Student: Which surface of the target does this antibody Fv cover?

Tutor: Mainly a helix of the bacterial UPF0213 protein EH105704_02_02120, where arginines sit among hydrophobic side chains, along with nearby strands.

Student: Here is the target sequence: MNCWFLYLIRTADNRLYTGITTDTQRRLLQHQAGKGARALRGKGELTMVFTEKIGERSLALRIEYRIKQLPKQEKERLVAGEVALTDLFADLPAPAIRND

And the starting binder: VH: QVQLVQSGAEVKKPGSSVKVSCKASGGISDYLVIHWVRQAPGQGLEWMGEILVDQGHADYNQRFKGRVTITADESTSTAYMELSSLRSEDTAVYYCARPLPPSPVFTMAIWGQGTLVTVSS VL: DIVMTQTPLSLSVTPGQPASISCRSSQSLDVKGFGPFLHWYLQKPGQSPQLLIYEASNRFSGVPDRFSGSGSGTDFTLKISRVEAEDVGVYYCMQEPYSPHTFGQGTKLEIK

Tutor: Numbering runs sequentially along each chain, and I label binder residues heavy-chain or light-chain; the rest belong to the target. All structures and effects here are predictions, untested by experiment.

Student: Characterise the effect of heavy-chain Y31N.

Tutor: Favourable: predicted binding improves. In CDR-H1, tyrosine lies against Glu64 and Lys68 and hydrogen-bonds to both. Asparagine keeps the Glu64 bond and rests on Leu61, suggesting that a short polar group fits this helix better. This candidate becomes the parent sequence, the reference until another improves on it.

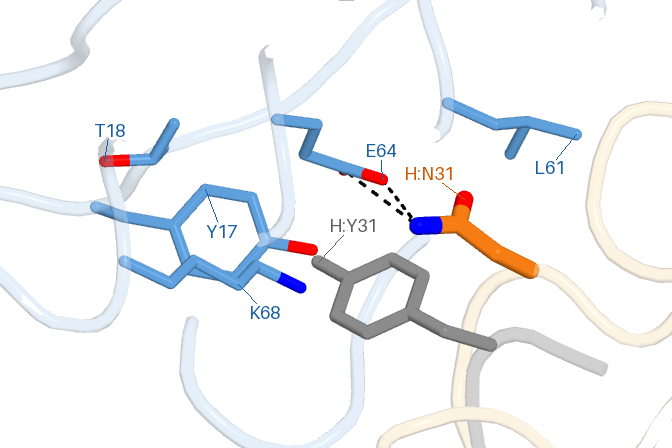
Heavy-chain Y31N, old side chain gray and new orange, with target residues including Leu61, Glu64 and Lys68 in blue. Only one of the repeated predictions is pictured each time, with dashes for its possible hydrogen bonds; the text goes by what most predictions agree on, which may be fewer bonds.

Student: True or false: heavy-chain S29E with F106Y would boost affinity.

Tutor: False; predicted affinity goes down. Heavy-chain position 29 makes no lasting contact either way, and the CDR-H3 tyrosine covers Leu61, Arg62 and Tyr65 as phenylalanine does. Light-chain Lys32 gains contact with Asp91. These contacts don't explain the loss.

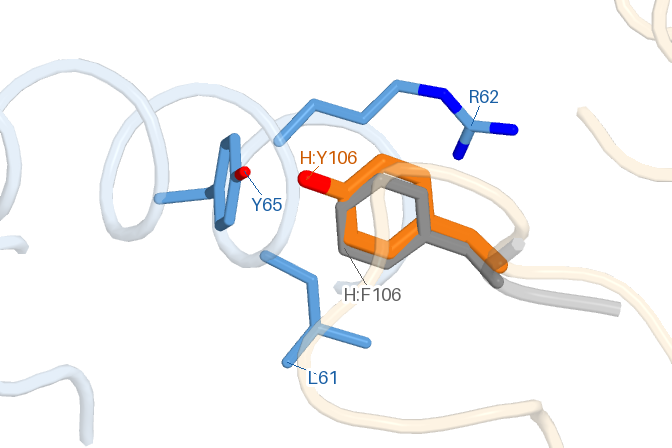
Heavy-chain F106Y with target Leu61, Arg62 and Tyr65.

Student: How would heavy-chain E50W change the interaction?

Tutor: It is predicted to weaken it greatly. This CDR-H2 glutamate forms a salt bridge with Arg57. Tryptophan touches Arg57 and Trp4 but cannot pair with the charge, and the binder shifts. Lost charge and added bulk probably both matter.

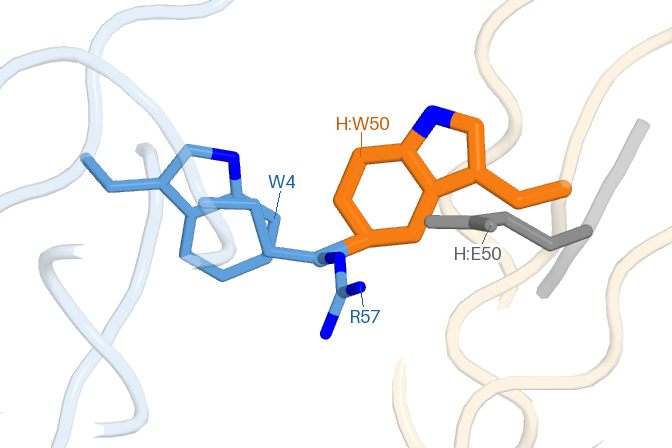
Heavy-chain E50W with target Trp4 and Arg57.

Student: Is heavy-chain H57S with light-chain K32I worth it?

Tutor: Not for binding; no real change is expected. The CDR-H2 histidine rests on Trp4 and Thr22, whereas serine only grazes Trp4. In CDR-L1, lysine skims Pro93 and isoleucine skims Ala94 through Ala96, so neither seems to offer much grip. The parent sequence stays.

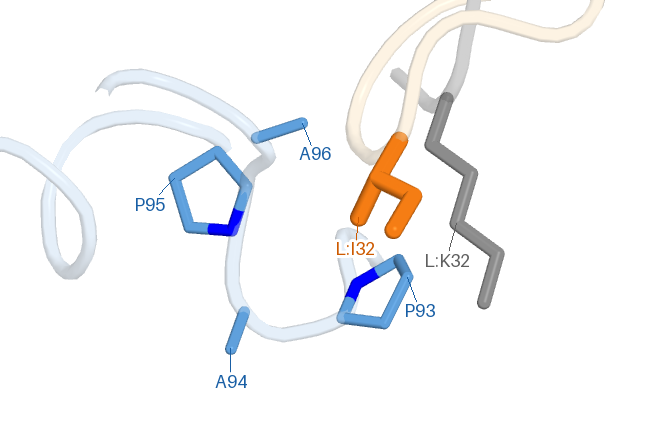
Light-chain K32I with target Pro93, Ala94, Pro95 and Ala96.

Student: What's the binding outcome of heavy-chain H57V?

Tutor: A predicted improvement, which joins the parent sequence. Valine gives up Thr22 but stays against Trp4, and the backbone of heavy-chain Ala58 gains a hydrogen bond to Asn2. A compact, branched hydrophobic group may let the loop settle while covering the indole ring better than serine can.

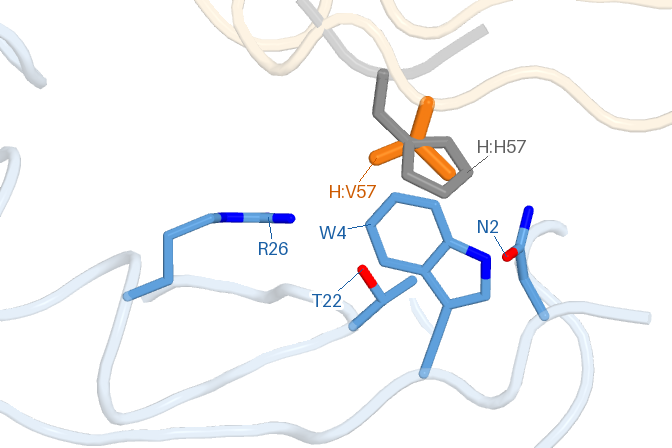
Heavy-chain H57V with target Asn2, Trp4, Thr22 and Arg26.

Student: Choose one label for heavy-chain N31P with light-chain F34L: beneficial, detrimental or neutral.

Tutor: Detrimental, and strongly so in the prediction. Proline keeps Leu61 but has no donor for the Glu64 hydrogen bond. The CDR-L1 phenylalanine spans Leu59, Arg62, Ile63 and Arg66; leucine reaches only Leu59 and Leu92. Light-chain Lys32 picks up Leu59, but light-chain Gly33 loses its backbone bond to Arg66. Either replacement could be responsible.

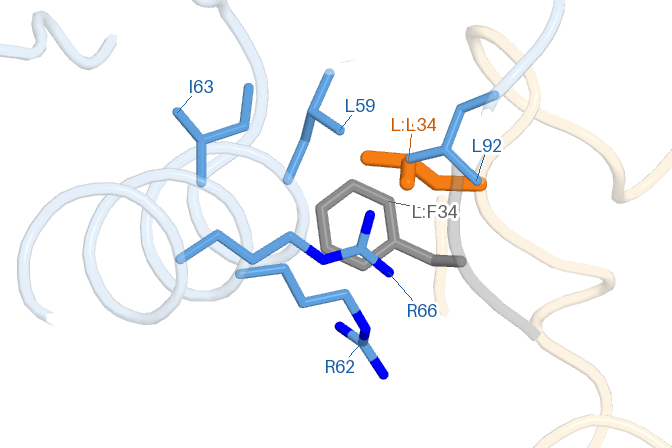
Light-chain F34L with target Leu59, Arg62, Ile63, Arg66 and Leu92.

Student: How would you characterise light-chain F34Y?

Tutor: Unfavourable: modelled binding suffers. Tyrosine keeps Leu59 but leaves the rest of that patch, lying against Phe89 and hydrogen-bonding to the backbone of Phe89 and Ala90. The binder moves, bringing light-chain Lys32 to Ile54 and Leu59 while losing its backbone bonds to Asn2 and Arg66. The hydroxyl's need for a polar partner may draw the ring away from the helix.

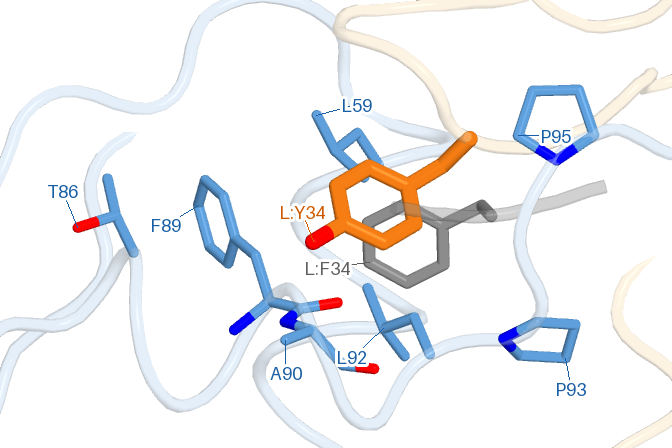
Light-chain F34Y, the old binder overlaid on the new pose, with target Leu59, Phe89 and Ala90.

Student: True or false: heavy-chain F106G with light-chain G33L would raise affinity.

Tutor: False; computed affinity drops sharply. Glycine removes the ring covering Leu61, Arg62 and Tyr65, leaving a faint touch on Arg62. Leucine meets Thr86 and Phe89, but the backbone bond to Arg66 goes. The binder repositions, gaining some contacts along the helix while heavy-chain Val33 leaves Arg57 and heavy-chain Gln55 leaves Thr21. Lost aromatic packing and a less flexible CDR-L1 are both plausible causes.

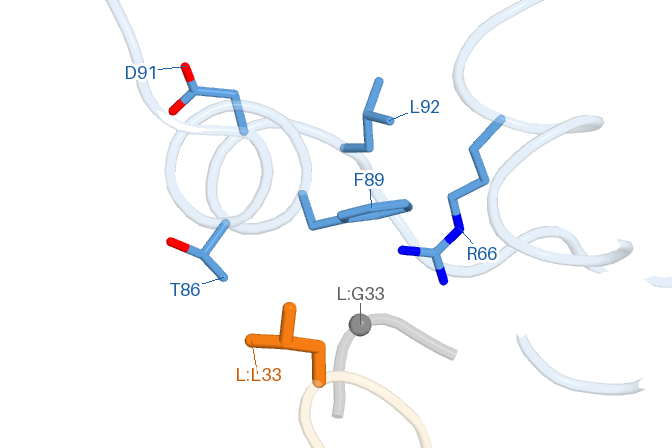
Light-chain G33L with target Arg66, Thr86 and Phe89.

Student: How would heavy-chain P99D with light-chain Y98K change the interaction?

Tutor: They are predicted to strengthen it, and both enter the parent sequence. Neither original residue holds a lasting contact. The CDR-H3 aspartate just brushes Leu61, and the CDR-L3 lysine just reaches Glu56. Attraction between lysine and glutamate might help, but such faint contacts cannot explain the gain or assign the credit.

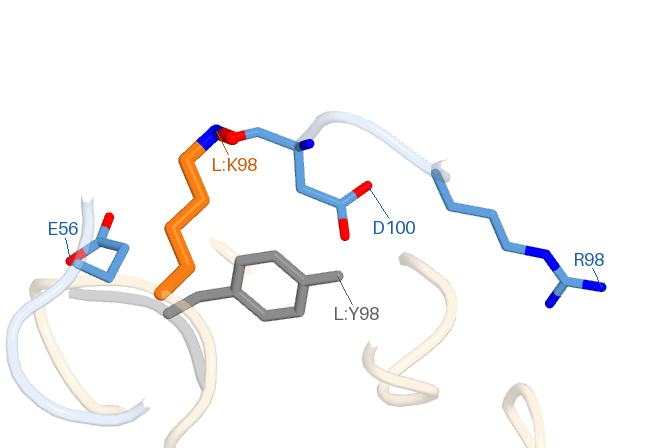
Light-chain Y98K with target Glu56, Arg98 and Asp100.

Student: I'm thinking about light-chain Q27N. Worth it?

Tutor: Not for binding, which is expected to stay level. Neither amide engages the target consistently from this CDR-L1 position, so shortening it probably matters little. Glutamine stays.

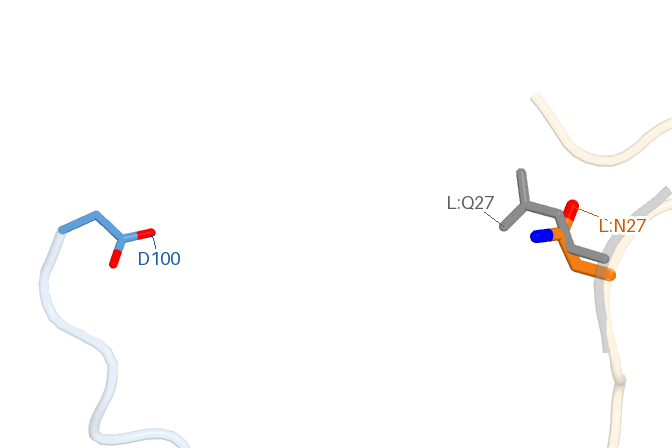
Light-chain Q27N with target Asp100.

Student: What's the outcome of heavy-chain V57M?

Tutor: A large reduction in predicted binding. Methionine keeps Trp4 and reaches Thr22, as histidine does, but heavy-chain Ala58 loses its bond to Asn2. The longer side chain may prop the loop away, so extra contact need not mean better fit.

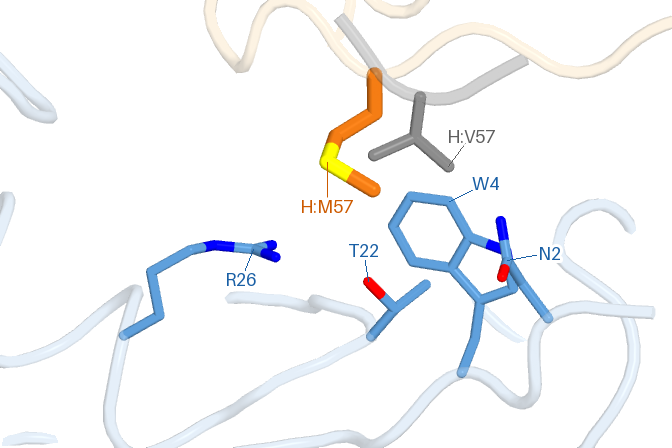
Heavy-chain V57M with target Asn2, Trp4, Thr22 and Arg26.

Student: Is light-chain V31I beneficial, detrimental or neutral?

Tutor: Neutral, by prediction. Both branched hydrophobic residues lean on Leu59 from CDR-L1, and the extra carbon finds no new partner. The parent sequence keeps valine.

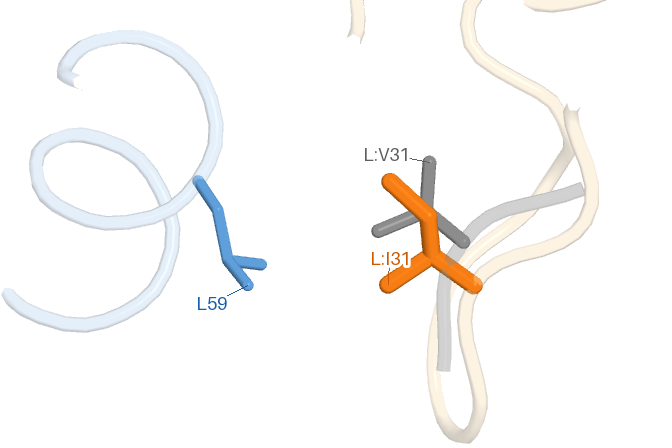
Light-chain V31I with target Leu59.

Student: Characterise the effect of heavy-chain L52T.

Tutor: Unfavourable: predicted binding declines. Both residues contact Trp4 from CDR-H2, and the candidate even adds contacts elsewhere, with Ala37, Thr22 and Leu92. Smaller, more polar threonine may cover the indole less well, though the contacts alone don't show why it loses.

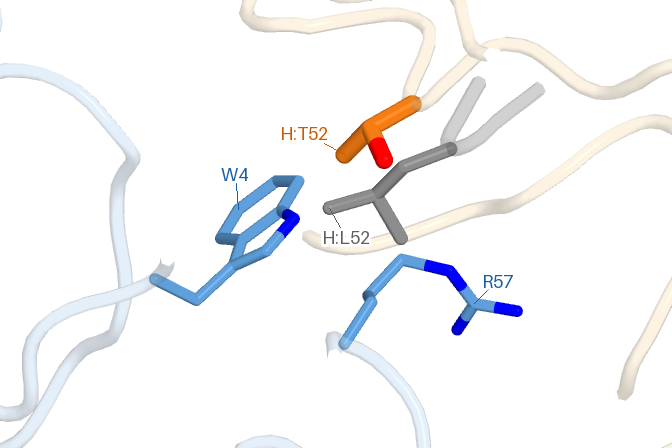
Heavy-chain L52T with target Trp4 and Arg57.

Student: True or false: heavy-chain N31Y with light-chain E96N would boost affinity.

Tutor: False; modelled affinity falls steeply. Tyrosine lies against Glu64 and Lys68, leaves Leu61, and hydrogen-bonds to Tyr17 instead of Glu64. The CDR-L3 glutamate grips Ser58 and forms a salt bridge with Arg62; asparagine retains only the backbone bond to Ser58. Backbone bonds to Arg57 and Arg62 appear elsewhere, while heavy-chain Val33 leaves Arg57. Tyrosine already trails asparagine at heavy-chain position 31, and losing the salt bridge probably adds to the cost.

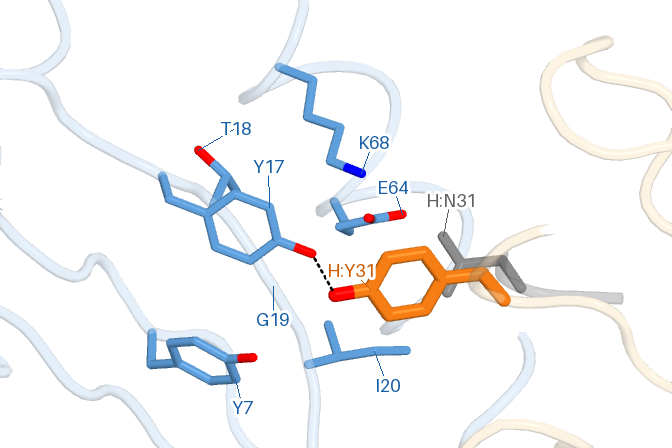
Heavy-chain N31Y with target Tyr17, Glu64 and Lys68.

Student: How would heavy-chain N31F with light-chain E96Q change the interaction?

Tutor: They are expected to weaken it. Phenylalanine covers Leu61, Glu64 and Lys68 but cannot hydrogen-bond to Glu64. Glutamine keeps its packing and backbone bond at Ser58, loses the other bond there, and offers Arg62 a hydrogen bond instead of a salt bridge. Both replacements sacrifice polar interactions, so either may contribute.

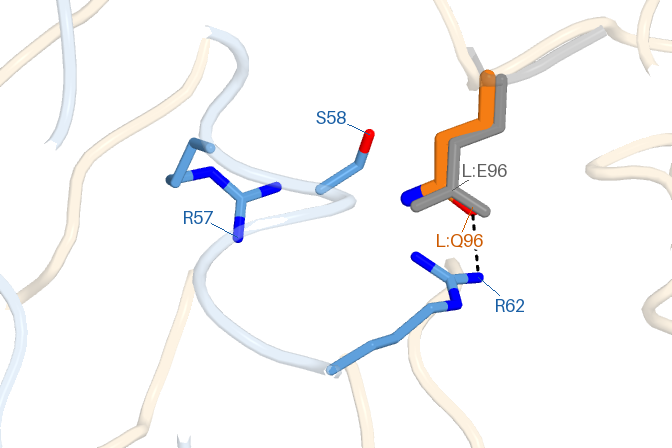
Light-chain E96Q with target Arg57, Ser58 and Arg62.

Student: Which candidate ranks highest overall?

Tutor: The one carrying heavy-chain Y31N, H57V and P99D with light-chain Y98K, predicted to bind far better than the start: VH: QVQLVQSGAEVKKPGSSVKVSCKASGGISDNLVIHWVRQAPGQGLEWMGEILVDQGVADYNQRFKGRVTITADESTSTAYMELSSLRSEDTAVYYCARDLPPSPVFTMAIWGQGTLVTVSS VL: DIVMTQTPLSLSVTPGQPASISCRSSQSLDVKGFGPFLHWYLQKPGQSPQLLIYEASNRFSGVPDRFSGSGSGTDFTLKISRVEAEDVGVYYCMQEPKSPHTFGQGTKLEIK

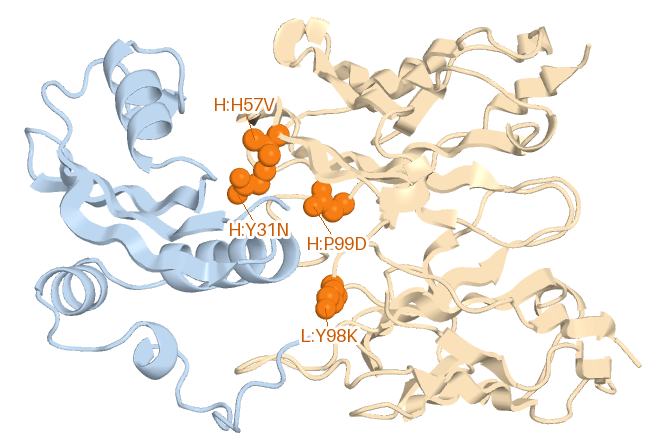
The final complex, target pale blue and binder pale orange, with side chains that differ from the start as orange spheres.

Student: So what does this target want from a binder?

Tutor: The predictions favour acidic partners for its arginines: heavy-chain Glu50 for Arg57, and light-chain Glu55 and Glu96 for Arg62. They favour phenylalanines against the helix at heavy-chain 106 and light-chain 34, with light-chain Gly33 bonding to Arg66. Short, polar heavy-chain Asn31 suits Glu64, while Trp4 suits hydrophobic heavy-chain Leu52 and compact heavy-chain Val57. Heavy-chain Asp99 and light-chain Lys98 are favoured as a pair, for unclear reasons.

They argue against removing those salt bridges, shrinking or hydroxylating the phenylalanines, or placing a ring at heavy-chain 31, though several of these lessons rest on paired replacements. They also disfavour methionine at heavy-chain 57, threonine at heavy-chain 52, and new contacts that cost the backbone bonds to Asn2 or Arg66.